Student: The target is bacterial 6-carboxy-5,6,7,8-tetrahydropterin synthase: MYRLGMRRKFSARHHLIGGDWGDENVEHSHNYQLELILEKKELDQHGFLVDIVEVEHHLDEVTAVFQGQYLNTLAAFEGINPSIERLANVIHDIFTKRLESFQLEALTVTIWEDDIAWTSYRATL

The starting nanobody is: QVQLQESGGGLVQAGGSLRLSCAASGHTKSILTMGWFRQAPGKEREFVGAIWLFQPSASYADSVKDRFTISRDNAKNTVYLEMNNLKPEDTAVYYCAATRLLPRKLSNPEEYQYWGQGTQVTVSS

Predicted starting complex, target first:
Amino acid sequence: MYRLGMRRKFSARHHLIGGDWGDENVEHSHNYQLELILEKKELDQHGFLVDIVEVEHHLDEVTAVFQGQYLNTLAAFEGINPSIERLANVIHDIFTKRLESFQLEALTVTIWEDDIAWTSYRATL
Amino acid sequence: QVQLQESGGGLVQAGGSLRLSCAASGHTKSILTMGWFRQAPGKEREFVGAIWLFQPSASYADSVKDRFTISRDNAKNTVYLEMNNLKPEDTAVYYCAATRLLPRKLSNPEEYQYWGQGTQVTVSS
Repeated sequence: MYRLGMRRKFSARHHLIGGDWGDENVEHSHNYQLELILEKKELDQHGFLVDIVEVEHHLDEVTAVFQGQYLNTLAAFEGINPSIERLANVIHDIFTKRLESFQLEALTVTIWEDDIAWTSYRATL
Repeated sequence: QVQLQESGGGLVQAGGSLRLSCAASGHTKSILTMGWFRQAPGKEREFVGAIWLFQPSASYADSVKDRFTISRDNAKNTVYLEMNNLKPEDTAVYYCAATRLLPRKLSNPEEYQYWGQGTQVTVSS
């Protein structure tokens, strides 16, 4: 199984709800790092897994959707904490649609909210 | 850019059914949300319903809930509005709308970047 990984950064704001988390209950910013891993069994006729330029354009467009947003105000996060777990799942769904013509075996979205904490969501396609 | 074309409008008797289609063309892979709005003569444009294109979730105006269903065919880049138990007050021009963004409020027409030209639905008593 071949794997191709690509990364982009974006910044967004959020706050936590449903508990007493001090400063996390107030609007604050994170510099997220998004990593996308594409898995396929076969290469194309040119020896490439995918067109990297095309995937880079998808990454740029998807990160632009989130860049500078206050995540709690988006309908997709209504009434829930926009944790990195929820964000990874939403972004995975968006990329699953965007990349459906690539006929991937699996797709992994990994999100860091800082240098330490990350989550990853992987699904076979 | 994205172009939207509605079809399937027409004359139908009260209690009948009709299915509208909205075909999207152009740079359609980046569309995240599509919605249906309607405008009766002398009235303001009102929200009918909307669907996320990356997941099977839809939202509807209270006036059409349980009578109207939004579905999609990703292969054809087409969204449908299935209208059942039609009433004379459903008479309007129906518009398809789309956006590349995640809306804060699905019912707000300002959230949508692209609009079709509309299709007339007339419900006779």

Tutor: All structures here, and all verdicts on how a mutation affects binding, are computed rather than measured.

Student: What does L32I/F54I/L102D/P103M do to the binder?

Tutor: Predicted affinity decreases sharply. Originally, binder Leu32, Phe54 and Leu102 cover a greasy patch including target Val65, Phe66, Leu74 and Ile94. The variant cannot be placed reliably. Burying aspartate's charge there may be costly, but the mutations are not separated.

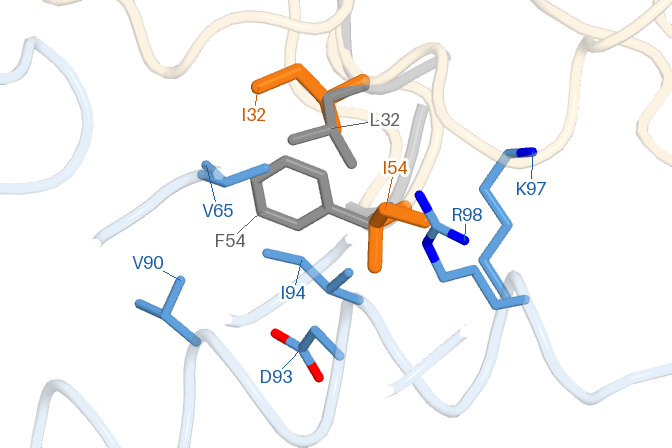
F54I and L32I overlaid on the earlier pose near target Val65 and Ile94, with old side chains gray, new ones orange and target residues blue. Here and below, any dashes link polar atoms that lie close in one sampled model; the text follows the consensus of the predictions, so the two can differ.

Student: And L32F/F54Y?

Tutor: It is far inferior by the score. Both new rings keep their predecessors' partners, and binder Tyr54 adds target Lys97. However, binder Leu53 loses that lysine and binder Trp52 loses target Ala75, suggesting that the added bulk displaces neighbours.

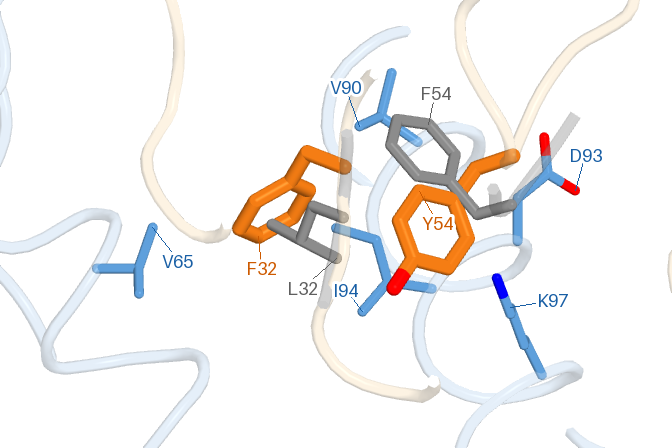
F54Y and L32F beside target Val65, Asp93, Ile94 and Lys97.

Student: What about W52F/F54W?

Tutor: This CDR2 pair is predicted to strengthen binding and becomes the baseline. Binder Phe52 still rests against target Ala75 and Ala76, while binder Trp54 keeps target Asp93 and Ile94 and adds Ala76 and Val90. Relocating the larger ring plausibly covers more nonpolar surface.

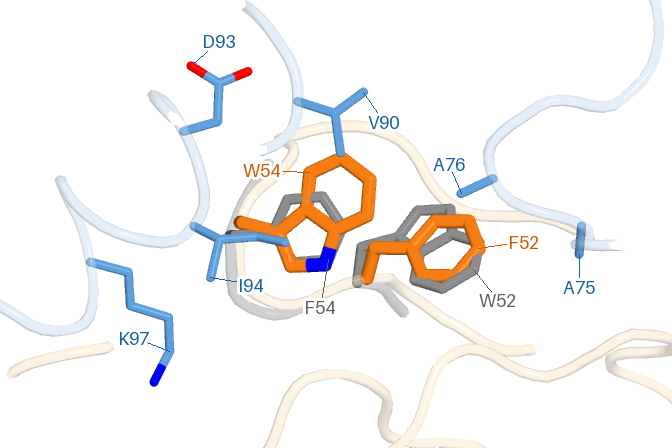
F54W and W52F with target Ala75, Ala76, Val90 and Ile94.

Student: How does H27R/L53E/R104Y fare?

Tutor: Predicted affinity decreases greatly, although binder Arg27 and Glu53 form new salt bridges to target Glu61 and Lys97, respectively. Binder Leu53's packing on that lysine goes, and binder Tyr104 keeps arginine's hydrogen bond to target Gln69 but not to Thr73. The charge pairs may not repay the cost of shedding water.

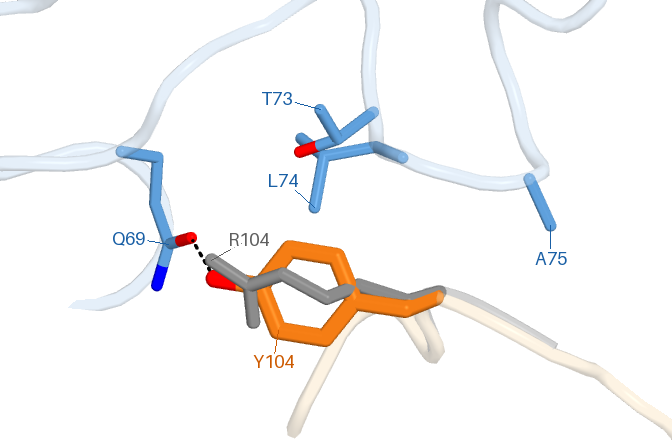
R104Y near target Gln69, Thr73 and Leu74.

Student: What happens with L32I/L102F/R104H/L106I?

Tutor: It is predicted to weaken binding severely, and no dependable complex emerges. The baseline leucines lie against target Val65, Phe66, Leu74, Ala75 and Ile94. Their replacements remain hydrophobic, so shape may matter, though removing binder Arg104 with its hydrogen bonds could also be responsible.

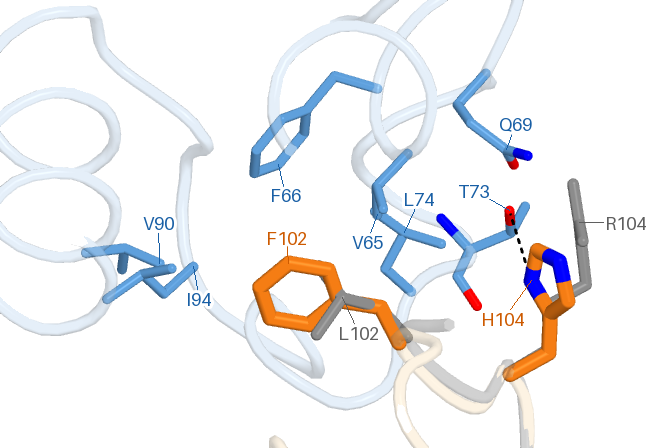
L102F and R104H with target Val65, Phe66, Gln69 and Thr73.

Student: And S30Y/L53F/R104Y?

Tutor: By the score, it is far inferior. Rings replace binder Ser30, which grazes target Glu61 and Arg98, and the more engaged binder Leu53 and Arg104. Crowding is possible, but the modelled placement is too uncertain to tell.

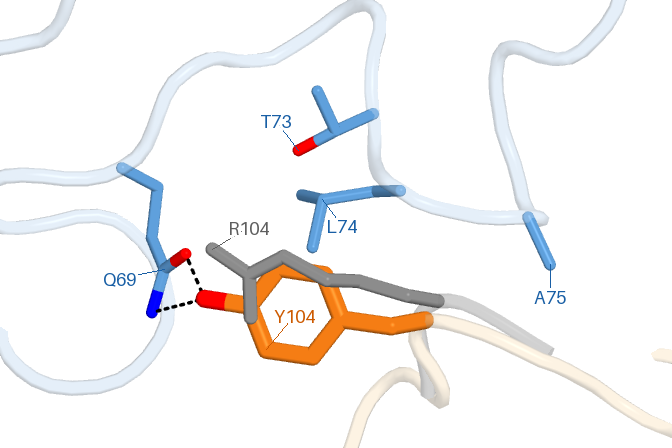
R104Y beside target Gln69, Thr73, Leu74 and Ala75.

Student: What does S30R/L32G/R104K give?

Tutor: A large decrease in predicted affinity, with no trustworthy structure. Glycine removes the binder side chain that meets target Val65 and Ile94, and lysine keeps binder Arg104's charge without its hydrogen-bonding geometry. Either could contribute, as could enlarging binder Ser30.

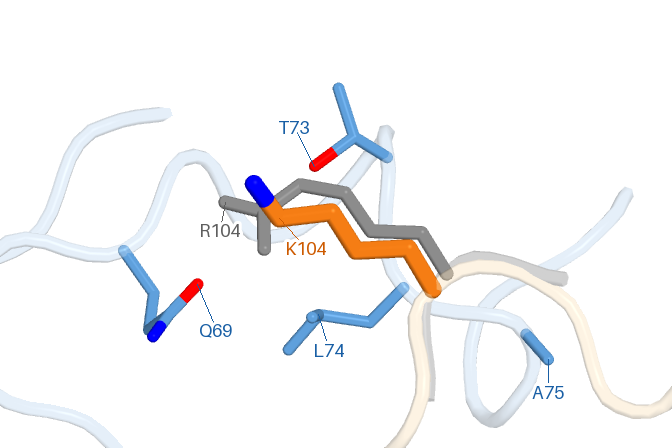
R104K superimposed on the earlier pose near target Gln69 and Thr73.

Student: How about K29Y/R100F?

Tutor: This round is inferior by the score. Binder Tyr29 settles against target His58 and Arg98, where lysine only skimmed the surface, while binder Phe100, like arginine, just brushes target Val65. These contacts do not explain the decline.

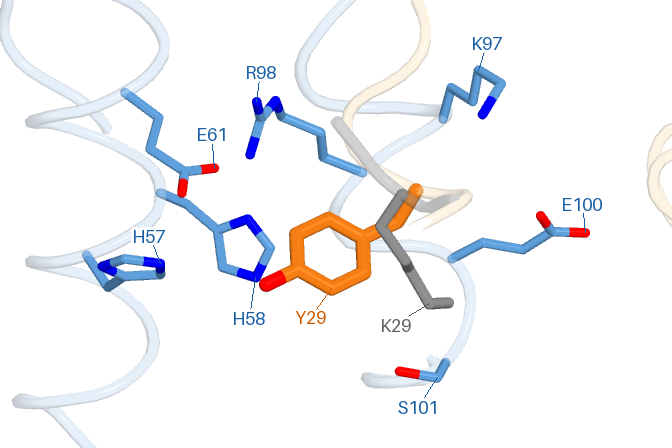
K29Y among target His58, Lys97 and Arg98.

Student: What comes of S57P/P103I/L106F?

Tutor: Predicted affinity increases, making this the baseline. Binder Ile103 keeps proline's backbone hydrogen bond to target Ala75, binder Phe106 covers that alanine as leucine did, and binder Pro57 makes no lasting contact. Elsewhere, binder Phe52 and Leu53 move from target Ala75 and Lys97 onto Val90, and binder Leu32 leaves target Val65. The benefit may come from the loops reseating.

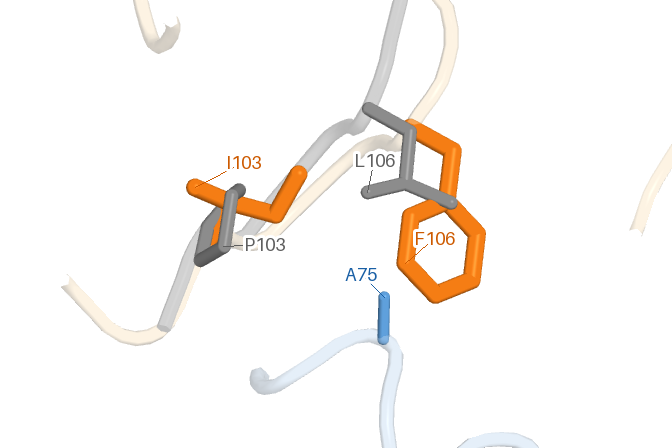
P103I and L106F around target Ala75.

Student: And K29Y/T99V/R100T/R104T?

Tutor: It is superior by the score and is carried forward. Binder Tyr29 trades lysine's contact with target Glu100 for His58, Lys97 and Arg98, whose ring and long side chains suit an aromatic face. Binder Thr104 exchanges arginine's hydrogen bonds to target Gln69 and Thr73 for a backbone bond to Ala75. Binder Val99 and Thr100 make little or no contact. Since K29Y also appeared in a losing round, its context probably matters.

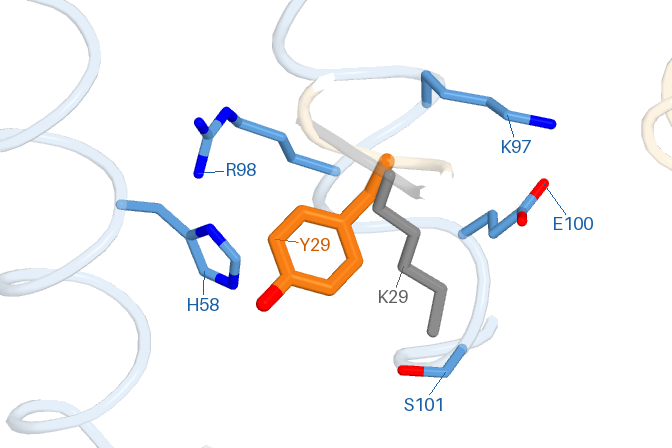
K29Y with target His58, Lys97, Arg98 and Glu100.

Student: What is the effect of W54F/Q55G/E111D?

Tutor: It is predicted to weaken binding greatly. Binder Trp54 by now leans on target Lys97, and phenylalanine adds target Asp93 and Thr96. Yet binder Tyr29, Leu53 and Thr104 lose their respective contacts with target Lys97, Val90 and Ala75. Glycine may loosen CDR2; binder position 111 has no steady contact either way.

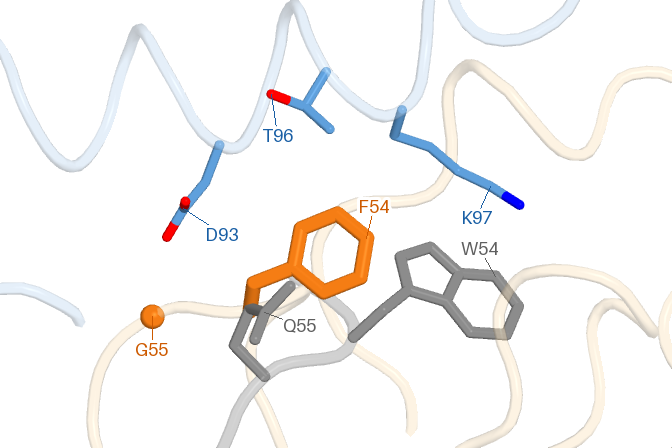
W54F and Q55G near target Asp93, Thr96 and Lys97, with the old binder overlaid on the new pose.

Student: And W54F/A58R/E111D?

Tutor: Predicted affinity decreases, though less steeply. Binder Phe54 packs as in the previous round, binder Arg58 grazes target Ala76, and binder Leu53 again loses target Val90. The retained binder Gln55 now hydrogen-bonds to target Asn89 and Asp93, perhaps softening the loss.

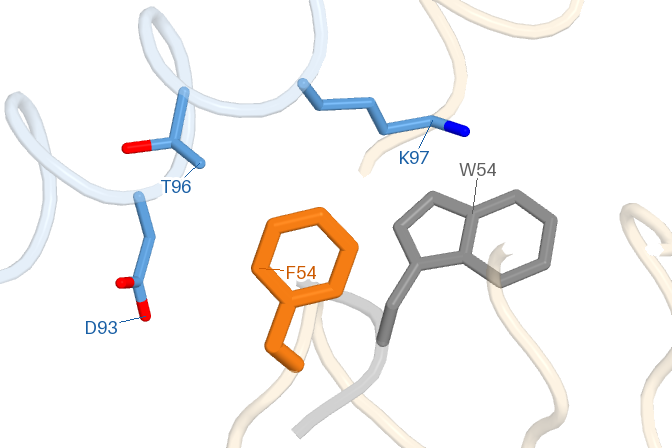
W54F beside target Asp93, Thr96 and Lys97.

Student: How does Y29L/L53Y do?

Tutor: It is far inferior by the score. Binder Leu53 nestles against target Val90, Asp93 and Ile94, whereas tyrosine finds no stable contact, perhaps being too large. Binder Leu29 keeps target Lys97 and Arg98 but misses His58, and binder Thr104 loses its backbone bond.

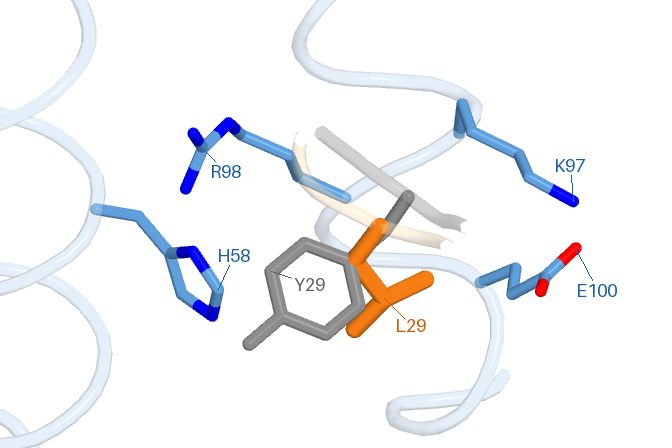
Y29L near target His58, Lys97 and Arg98.

Student: What about Q55G/I103V/T104V/E111D?

Tutor: Predicted affinity decreases sharply, and the binder's position becomes uncertain. In the baseline, binder Ile103 and Thr104 bond to target Ala75 through the backbone. Valine could do that too, so altered loop shape is a possible but unconfirmed cause.

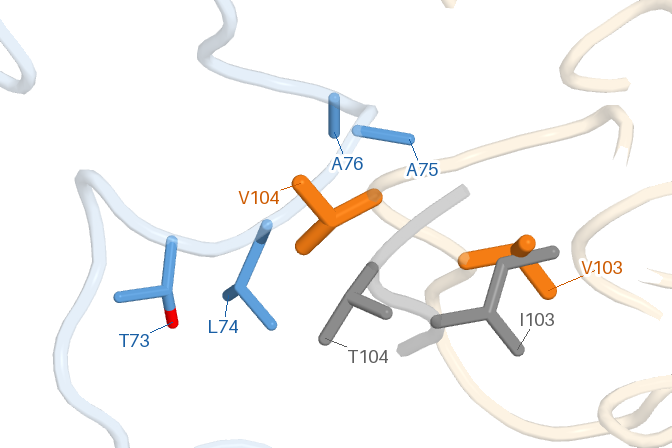
T104V and I103V overlaid on the earlier pose beside target Leu74 and Ala75.

Student: And Y29P/T104S/K105T/F106N?

Tutor: This set is predicted to weaken binding severely, leaving no credible arrangement to inspect. It strips away the binder rings lying on target His58, Lys97 and Arg98 and on Ala75, plausibly undermining CDR1 and CDR3 together.

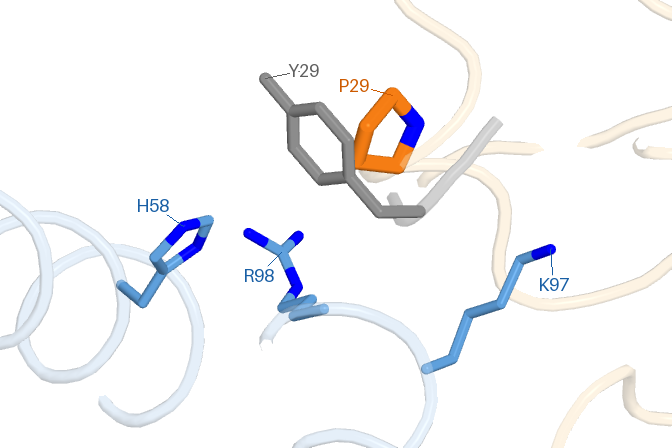
Y29P with target His58, Lys97 and Arg98.

Student: What does W54F/A58R/L101K do?

Tutor: Predicted affinity is essentially unchanged, so the baseline stays. Binder Phe54 adds packing on target Asp93 and Thr96 and a backbone hydrogen bond to Asp93, while binder Gln55 bonds to target Asn89 and Asp93. That may offset binder Tyr29 and Asn77 losing target Lys97, and binder Leu53 losing target Val90. Neither new positive charge engages the target steadily.

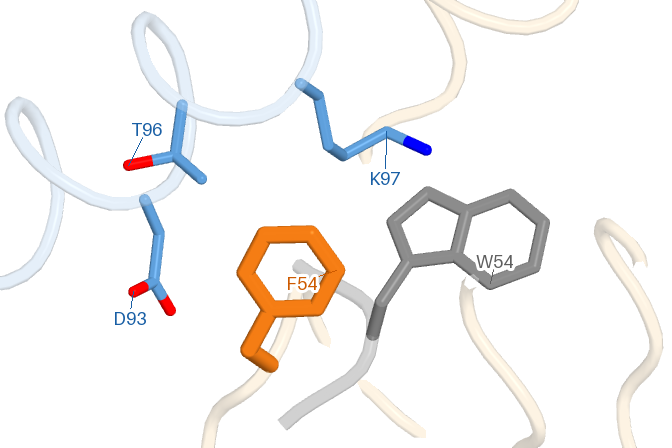
W54F near target Asp93, Thr96 and Lys97, with the old binder superimposed on the new pose.

Student: How about S30Y/T104N/F106T?

Tutor: It is far inferior by the score, with no reliable placement. Binder Ser30, at the edge of target Arg98, becomes bulky, while binder Thr104 and Phe106, both partners of target Ala75, are replaced. Crowding or lost packing might explain it.

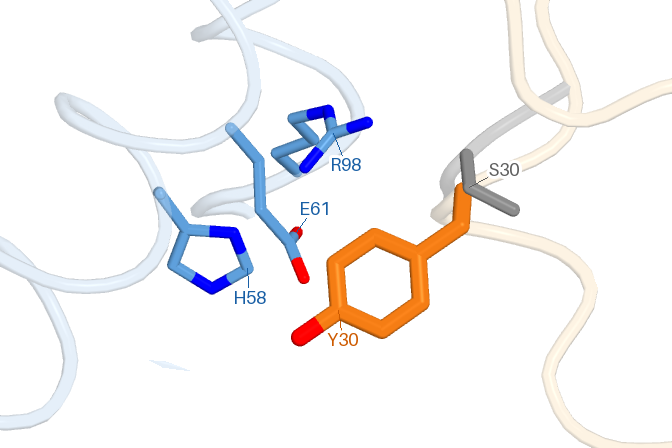
S30Y beside target His58, Glu61 and Arg98.

Student: Which design is best overall?

Tutor: The one combining W52F/F54W, S57P/P103I/L106F and K29Y/T99V/R100T/R104T. It is far superior to the start by the score, and its interface is confidently predicted: QVQLQESGGGLVQAGGSLRLSCAASGHTYSILTMGWFRQAPGKEREFVGAIFLWQPPASYADSVKDRFTISRDNAKNTVYLEMNNLKPEDTAVYYCAAVTLLITKFSNPEEYQYWGQGTQVTVSS

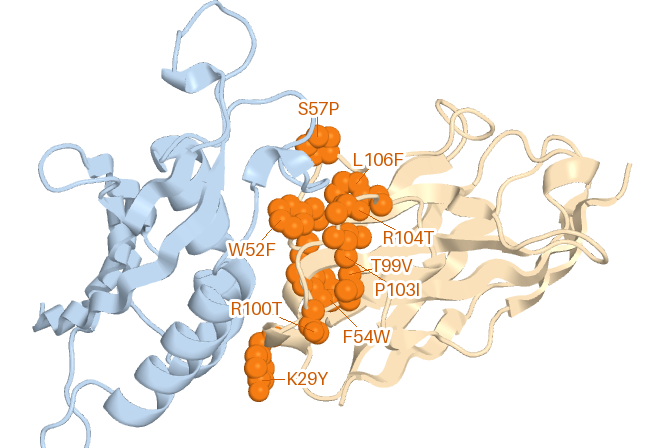
The final complex, with the target pale blue, the binder pale orange and side chains that differ from the start as orange spheres.

Student: What does this target want from a binder?

Tutor: The predictions favor closely fitted hydrophobic side chains: binder Leu32, Phe52 and Leu53 around target Val90 and Ile94, and binder Leu102 on target Val65, Phe66 and Leu74. They also favor aromatics, binder Tyr29 and Trp54, around target Lys97, which hydrogen-bonds to binder framework Asn77. Target Ala75 is held by the backbone of binder Ile103 and Thr104 and the ring of binder Phe106.

They disfavor variants that replace binder Leu32, Leu53 or Leu102, enlarge Ser30, put glycine at 55 or make 106 small and polar, and extra salt bridges guarantee nothing. Because the mutations always came in groups, these preferences apply more firmly to combinations than to any single residue.